Substitutions in a minibinder against a fish phospholipase C X domain protein

A tryptophan on a target helix marks the site, lying between a hydrophobic helical surface and a polar patch of arginine, histidines and acidic residues. The target is a phosphatidylinositol-specific phospholipase C X domain-containing protein from ray-finned fish (Actinopterygii), and the binder is a helical protein of 63 residues. All structures and binding effects described here come from computation, not measurement.

Target sequence: MYSDEDNQNNEDWMTNLPEELWDVPLSSLAIPGSHDAMSYSLDINSPLIRSESDTFRLLDGLFYCLTRPAIYRWSTTQEKGIVEQLSEGIRYFDLRIAHKPYDPSNELYFTHVIYTHLTVVETLRAVASWLESHSREVVILACSHFEGLNDKLHEHLIFSLKKIFGSKLCPRKVSFVISITVVNVNS

Starting binder sequence: SMTPEQRARNEFLLHLANLIKGFSQRQKAAAEKAGDKKAAKKWDDTVKGLNKIIADIEAKLAQ

Backbone model:
């Protein structure tokens, strides 16, 4: 455990770990995490995710002007962008990935009840860019949900991860392919 | 069995239903004050529908 000063401004807290912790497995470290990490980017006018109940859709559809501000506020659990979260020491990111309903493109987004403005690809590039200047830091991308993804879109996501991160990807102990549904943690 | 996330989602849905109910009750009262019996009936029916929705959500949360 490191000081509160390190937590507040620590872009390099893993780099600066005390020597006695250098050989500690990643799974044994207390890694600061972010739930619904991309909720700062939510688009108030986007559809409800496919898994929301018919009741939720009915209320939102009939009383949209009243419900959407409430949905937006409730769903927004992060005020800071992912690069700012990284700069503050967050290293575990909950990334709920989806394909928007009625979208003819292969573009992927994040969700929390509704969809983000930011795409998965542009977000992954921002993380990769941050890692280029913080090369001894480790980031865990916990990708999940995959709502509306068919096989083609799953392959697109895997391809995007490999293209953007390349050799920075840490294969799982049992697998060298990043699992779409599983967080890569050395355990 | 309801996950913590499913519980939070239903609690928020209950909050939304109550928000809409409060709005509908105020609209009903305004219609009554204006003598608009047709609008008052419409809003009263809306409140009754919301009460059914609220009861269903509350039953899920009690499990």
């Amino acid at each position: 455990m490191y000081s509160d000063e390190d937590n507040q401004n620590n872009e390099d807290w893993m780099t600066n770990l005390p020597e006695e912790l250098w050989d500690v497995p990643l799974s044994s470290l207390a890694i600061p995490g972010s739930h619904d990490a991309m909720s700062y980017s939510l688009d108030i006018n986007s559809p409800l995710i496919r898994s929301e109940s018919d009741t939720f859709r009915l209320l939102d559809g009939l009383f949209y002007c009243l419900t959407r501000p409430a949905i937006y506020r409730w769903s927004t659990t992060q005020e800071k962008g992912i690069v700012e979260q990284l700069s503050e020491g967050i290293r575990y990111f909950d990334l709920r990935i989806a394909h928007k309903p009625y979208d003819p493109s292969n573009e992927l987004y994040f969700t929390h009840v509704i969809y983000t403005h930011l795409t998965v690809v542009e977000t992954l590039r921002a993380v990769a860019s941050w890692l280029e200047s913080h090369s001894r830091e480790v980031v865990i991308l916990a990708c999940s949900h995959f709502e509306g993804l068919n096989d083609k879109l799953h392959e697109h996501l895997i391809f995007s991860l490999k293209k953007i991160f390349g050799s920075k990807l840490c294969p799982r102990k049992v697998s060298f392919v990043i699992s779409i549904t599983v967080v890569n943690v050395n355990s | 069995s309801m996950t913590p996330e499913q519980r939070a989602r239903n609690e928020f849905l209950l909050h939304l239903a109550n928000l809409i109910k409060g709005f509908s009750q105020r609209q009903k009262a305004a219609a009554e004050k204006a003598g608009d019996k047709k609008a008052a009936k419409k809003w009263d029916d809306t409140v009754k529908g919301l009460n059914k929705i609220i009861a269903d959500i509350e039953a899920k949360l009690a499990q």

The binder initially lays its first helix across the site, from target Arg96 past Trp74 and Phe56 to Phe63 and Leu66. Each mutant is made from the best design so far, called the parent, and compared with it. Substituted residues always belong to the binder, and the residues they contact belong to the target.

Mutant 1 changes isoleucine 20, which rests against target Leu59, Phe63 and Thr67, to tyrosine. Predicted binding drops. The tyrosine keeps those partners, adds Leu66 and hydrogen bonds to Thr67, but binder Leu16 loses its hold on Phe56, Thr67 and Ile71. The larger ring probably props the helix away from the surface, and the starting design remains the parent.

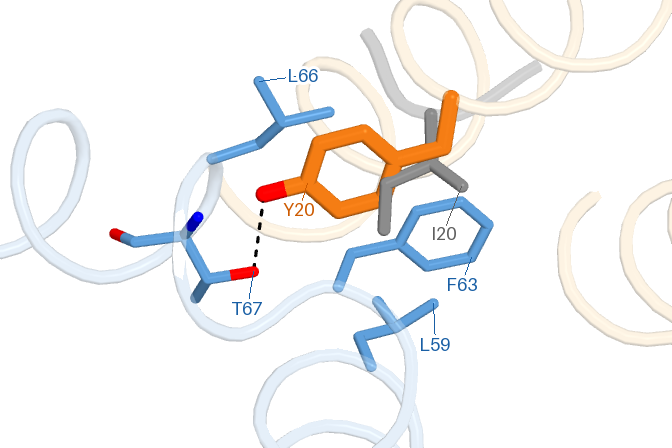
Isoleucine 20 (gray, the old side chain) to tyrosine (orange, the new one), with target Leu59, Phe63, Leu66 and Thr67 in blue. In every panel, a dashed line is a polar contact in that particular model; the text goes by what most predictions agree on, which may be fewer bonds.

Mutant 2 changes phenylalanine 12, seated among target Phe56, Ala70, Ile71 and Trp74, to tryptophan. The computed outcome is strongly negative for binding. No reliable complex emerges, so the new contacts are unknown. The double ring may be too large for this hollow, and it is not kept.

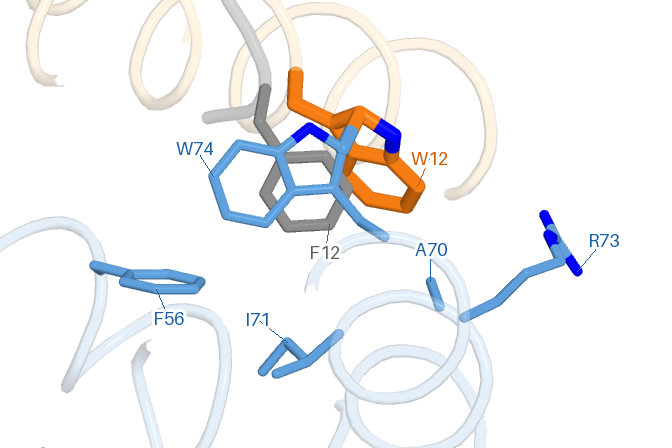
Phenylalanine 12 to tryptophan, beside target Phe56, Ala70, Ile71 and Trp74.

Mutant 3 combines glutamate 5 to methionine, phenylalanine 12 to alanine and leucine 13 to phenylalanine. In the parent, Glu5 forms a salt bridge with target Arg96, Phe12 occupies the hollow beside Trp74, and Leu13 lies against Thr55 and Phe56. Binding falls steeply in the model, and the parent stands. The binder cannot be placed with confidence. Losing a charge pair, emptying the hollow and crowding Phe56 could each contribute.

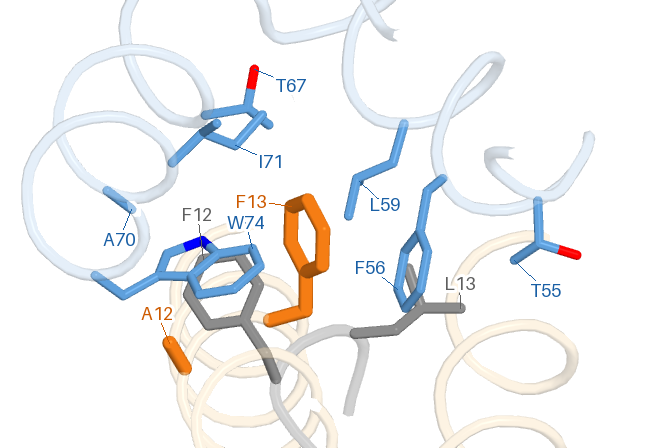
Leucine 13 to phenylalanine and phenylalanine 12 to alanine, near target Thr55, Phe56, Ile71 and Trp74.

Mutant 4 carries alanine 8 to glutamate, arginine 9 to serine and isoleucine 20 to serine. Ala8 grazes target Trp74, while Ile20 covers Leu59, Phe63 and Thr67. Arg9 lies against Trp74 and pairs with Glu52, but sits close to the like charge of Arg96. The set is predicted to improve binding, and all three substitutions pass into the new parent.

Glu8 and Ser9 only brush Trp74, and Ser20 retains just Phe63, which binder Phe23 and Leu50 now also reach. Relief of the repulsion from Arg96 may outweigh the lost salt bridge, and a smaller residue 20 may let the helices settle around Phe63. The individual effects cannot be separated.

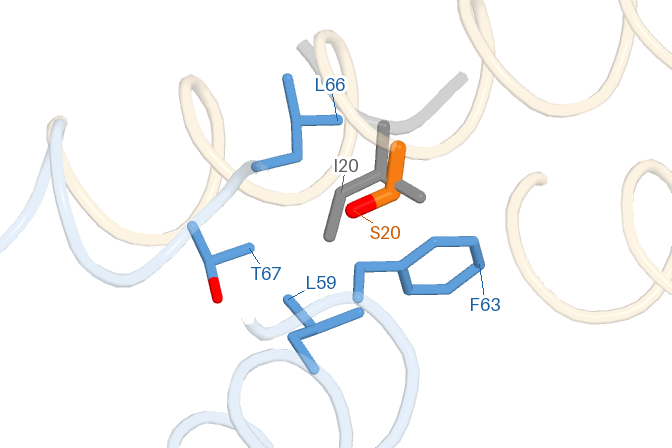
Isoleucine 20 to serine, with target Leu59, Phe63, Leu66 and Thr67.

Mutant 5 introduces glutamate 8 to glutamine, leucine 16 to phenylalanine and alanine 17 to phenylalanine. Leu16 nestles among target Phe56, Thr67 and Ile71, whereas Glu8 and Ala17 make glancing contact with Trp74 and Leu59, respectively. This variant is expected to bind the target much worse and is dropped. Its position on the target is uncertain, but adjacent new rings plausibly overfill the middle of the interface.

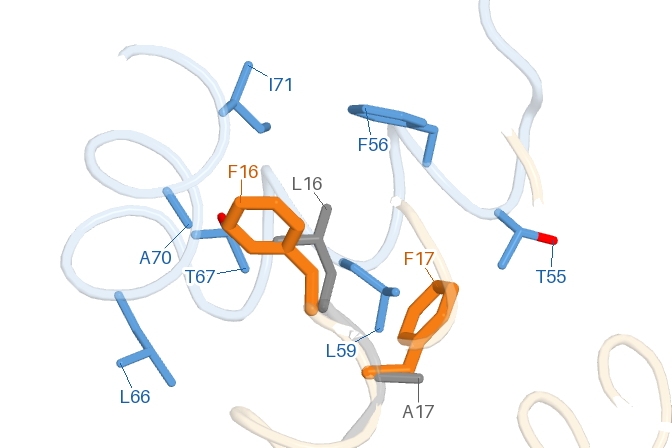
Leucine 16 and alanine 17 to phenylalanine, overlaid on the parent's pose near target Phe56, Leu59, Thr67 and Ile71.

Mutant 6 makes the substitutions leucine 13 to phenylalanine, leucine 16 to arginine and phenylalanine 23 to tyrosine. The two leucines share target Phe56, and Phe23 leans on Phe63 and Leu66. The model suggests that the combination severely hinders recognition of the target, so the parent is retained. No dependable structure results. Arg16 is a likely liability because it brings a charge into largely nonpolar surroundings.

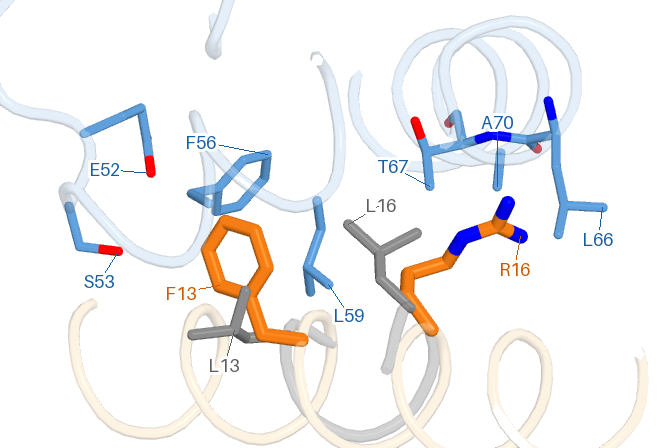
Leucine 16 to arginine and leucine 13 to phenylalanine, overlaid on the parent's pose near target Phe56, Leu59 and Thr67.

Mutant 7 changes glutamate 8 to phenylalanine, phenylalanine 12 to valine and serine 20 to glutamine. The original residues skim target Trp74, fill the hollow beside it and touch Phe63, respectively. Predicted binding drops sharply, and none of the substitutions is kept.

Phe8 reaches His112 and Val113, and Gln20 hydrogen bonds to Thr67 and the backbone of Leu59 and Leu62. However, Val12 keeps Phe56 and Trp74 without reaching Ala70 or Ile71, and binder Leu50 leaves Phe63. The contacts alone do not explain so large a decline, though an underfilled hollow and the cost of burying an amide may play a part.

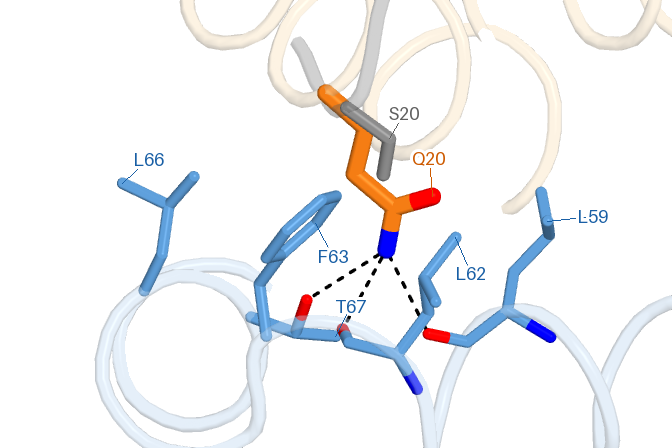
Serine 20 to glutamine, with target Leu59, Leu62, Phe63 and Thr67.

Mutant 8 combines phenylalanine 12 to valine, leucine 13 to isoleucine and isoleucine 53 to asparagine. Phe12 and Leu13 both bear on target Phe56, while Ile53, on the binder's second helix, lightly touches Thr55 and Leu58. The computed effect on binding is heavily negative, leaving the parent unchanged. No trustworthy arrangement is found. Valine and isoleucine branch close to the backbone and suit helices less well than leucine, which may disturb the fit around Phe56.

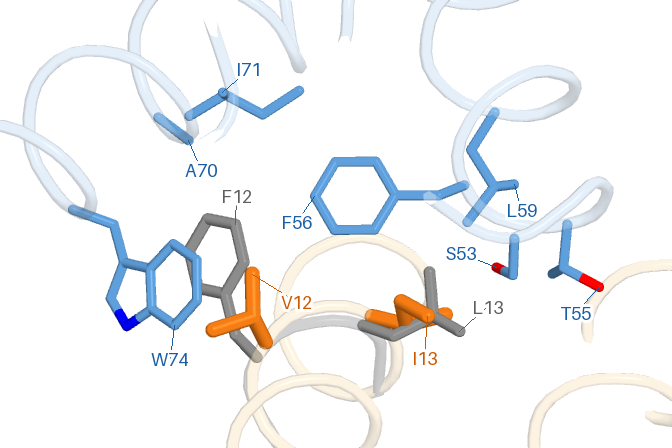
Leucine 13 to isoleucine and phenylalanine 12 to valine, overlaid on the parent's pose near target Thr55, Phe56 and Trp74.

Mutant 9 carries serine 9 to threonine, leucine 13 to valine and leucine 16 to valine. Ser9 grazes target Trp74, Leu13 contacts Thr55 and Phe56, and Leu16 contacts Phe56, Thr67 and Ile71. Binding declines in the model, and the parent stays. Thr9 brushes Glu52 and Trp74, Val13 loses Thr55, and Val16 trades Phe56 and Ile71 for Leu59. The valines preserve the nonpolar character but appear too short to match the leucines' reach.

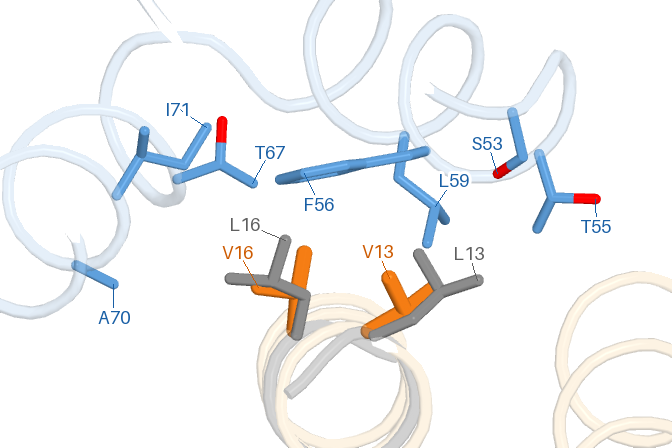
Leucines 16 and 13 to valine, with target Thr55, Phe56, Leu59, Thr67 and Ile71.

Mutant 10 introduces leucine 13 to histidine, serine 20 to aspartate and isoleucine 53 to leucine. Leu13 rests on target Thr55 and Phe56, Ser20 meets Phe63, and Ile53 lies at the fringe near Thr55 and Leu58. These substitutions are predicted to weaken binding greatly and are discarded. The docking is unresolved, but a carboxylate against Phe63 and a polar ring against Phe56 would both be costly to remove from water.

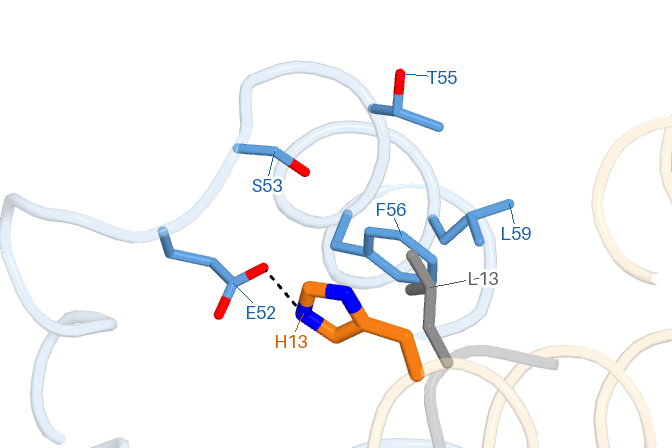
Leucine 13 to histidine, near target Thr55, Phe56 and Leu59.

Mutant 11 changes leucine 16 to glutamine, leucine 19 to isoleucine and serine 24 to aspartate. Leu16 sits among target Phe56, Thr67 and Ile71, Leu19 covers Leu66, and Ser24 just reaches Phe63. The variant is modelled to bind far less well than the parent, which is kept. Without a credible complex the cause is uncertain, although both the amide and the acid would face hydrophobic surface.

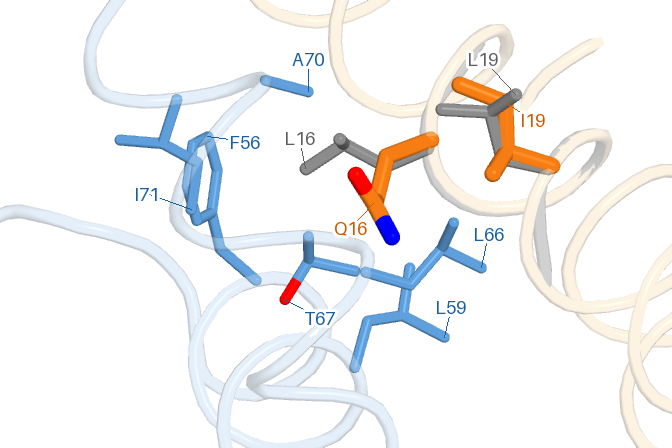
Leucine 16 to glutamine and leucine 19 to isoleucine, overlaid on the parent's pose near target Phe56, Leu66, Thr67 and Ile71.

Mutant 12 combines leucine 16 to tyrosine, leucine 19 to valine and tryptophan 43 to leucine. The leucines span the target from Phe56 and Ile71 to Leu66, and Trp43 grazes Phe63 from the second helix. The model indicates that recognition of the target is badly impaired, and the parent again stands. The placement is unreliable. Tyr16 may be too bulky and Val19 too short, and losing Trp43 could loosen the binder's own fold.

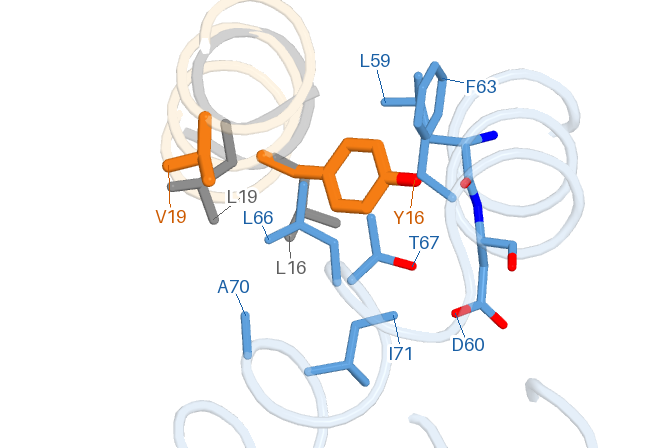
Leucine 16 to tyrosine and leucine 19 to valine, overlaid on the parent's pose near target Phe63, Leu66, Thr67 and Ile71.

Mutant 13 changes phenylalanine 12, which contacts target Phe56, Ala70, Ile71 and Trp74, to leucine. Predicted binding rises, and this design becomes the parent. Leu12 keeps Phe56 and Trp74 and exchanges Ala70 and Ile71 for Val113. Elsewhere, binder Ser9 gains a hydrogen bond to Glu52, and binder Ile53 settles onto Thr55. Leucine probably lets the helix seat more closely than an aromatic ring does, while reaching further than valine or alanine.

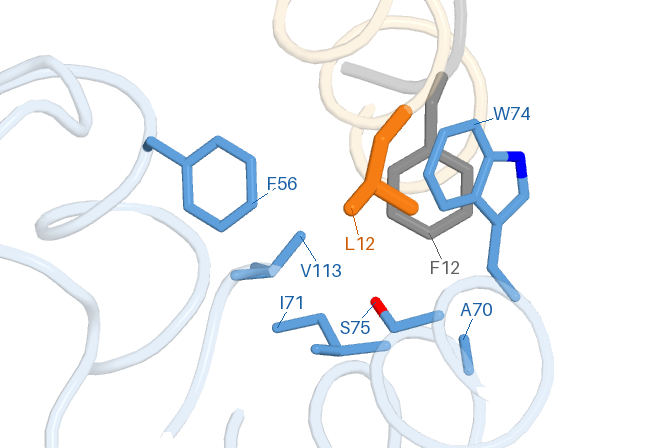
Phenylalanine 12 to leucine, with target Phe56, Ala70, Ile71, Trp74 and Val113.

Mutant 14 carries leucine 13 to asparagine, leucine 19 to glycine and isoleucine 53 to glutamine. Leu13 and Ile53 both lie against target Thr55, Leu13 also meets Phe56, and Leu19 covers Leu66. The computed result is very unfavorable for binding, so the parent is retained. No well-defined complex forms in the model. Every substitution removes nonpolar surface, and glycine may also destabilize the helix.

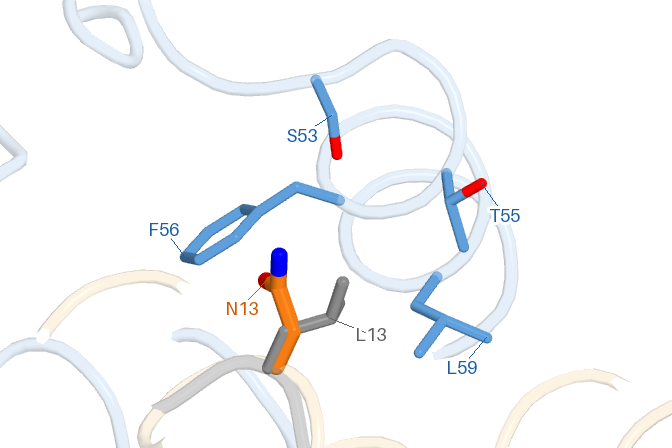
Leucine 13 to asparagine, overlaid on the parent's pose near target Thr55, Phe56 and Leu59.

Mutant 15 introduces glutamate 8 to glutamine, leucine 13 to glutamate and leucine 16 to phenylalanine. In this parent, Glu8 rests on target Trp74 and hydrogen bonds to His112, while the leucines flank Phe56. Modelled binding falls a long way, and the set is not carried forward. The binder's position is indeterminate. Gln8 and Phe16 also occur together in mutant 5, so either may be harmful, and Glu13 would add a charge beside Phe56.

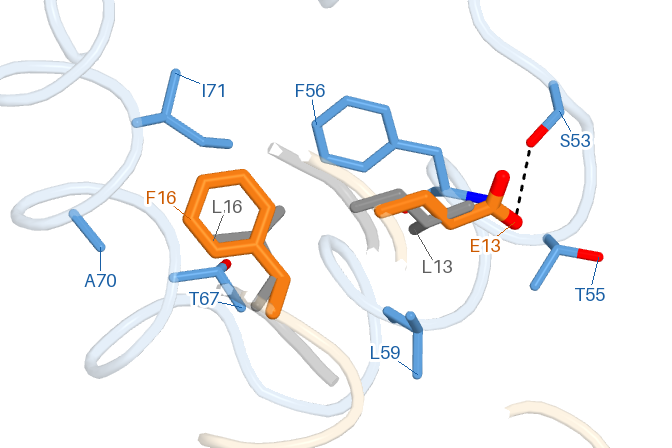
Leucine 16 to phenylalanine and leucine 13 to glutamate, with target Thr55, Phe56, Thr67 and Ile71.

Mutant 16 combines glutamate 5 to aspartate, serine 20 to valine and phenylalanine 23 to histidine. Glu5 by now only skims target His145, Ser20 contacts Phe63, and Phe23 contacts Phe63 and Leu66. The combination is predicted to improve binding, and all three substitutions are kept.

Asp5 forms a salt bridge with Arg96 and a hydrogen bond to His145. Val20 and His23 retain their predecessors' partners, and binder Trp43 now sits against Phe63. The shorter acid may align better with the polar patch, and valine offers Phe63 a compact nonpolar surface, but no single substitution can be credited.

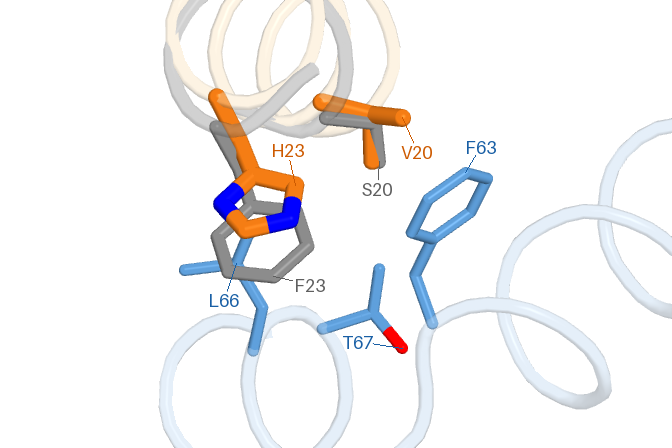
Serine 20 to valine and phenylalanine 23 to histidine, with target Phe63, Leu66 and Thr67.

Mutant 16 is the best design overall, with a confidently modelled interface and much better predicted binding than the start. It carries Asp5, Glu8, Ser9, Leu12, Val20 and His23.

Final binder sequence: SMTPDQRESNELLLHLANLVKGHSQRQKAAAEKAGDKKAAKKWDDTVKGLNKIIADIEAKLAQ

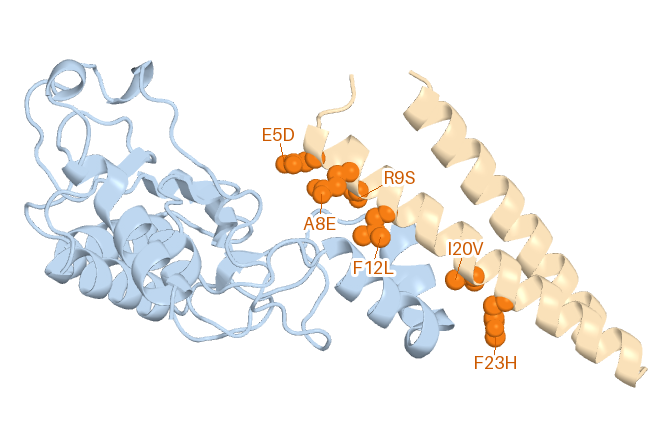
The final complex, with the target in pale blue, the binder in pale orange and side chains that differ from the start as orange spheres.

The predictions favor a helix with medium-sized aliphatic side chains at its center. Binder Leu12 fits between target Phe56, Trp74 and Val113, and is the only substitution shown to help on its own. Leu13 covers Thr55 and Phe56, Leu16 meets Phe56, Thr67 and Ile71, and Leu19 covers Leu66. Every mutant replacing one of the last three fares worse, although always alongside other substitutions.

At one end, the favored design offers acids at positions 5 and 8. Both pair with target Arg96 and hydrogen bond to His145 and His112, respectively, despite Glu8 lying near target Asp36. A small polar residue at position 9 bonds to Glu52 without setting a positive charge beside Arg96. At the other end, target Phe63 is met by a compact residue at position 20 and rings at 23 and 43, while binder Ile53 supports the contact with Thr55.

The predictions argue against tryptophan at position 12 and tyrosine at 20 and, less directly, against aromatic, shortened or polar replacements for the central leucines. Added hydrogen bonds do not appear to compensate for disturbed packing on this hydrophobic surface.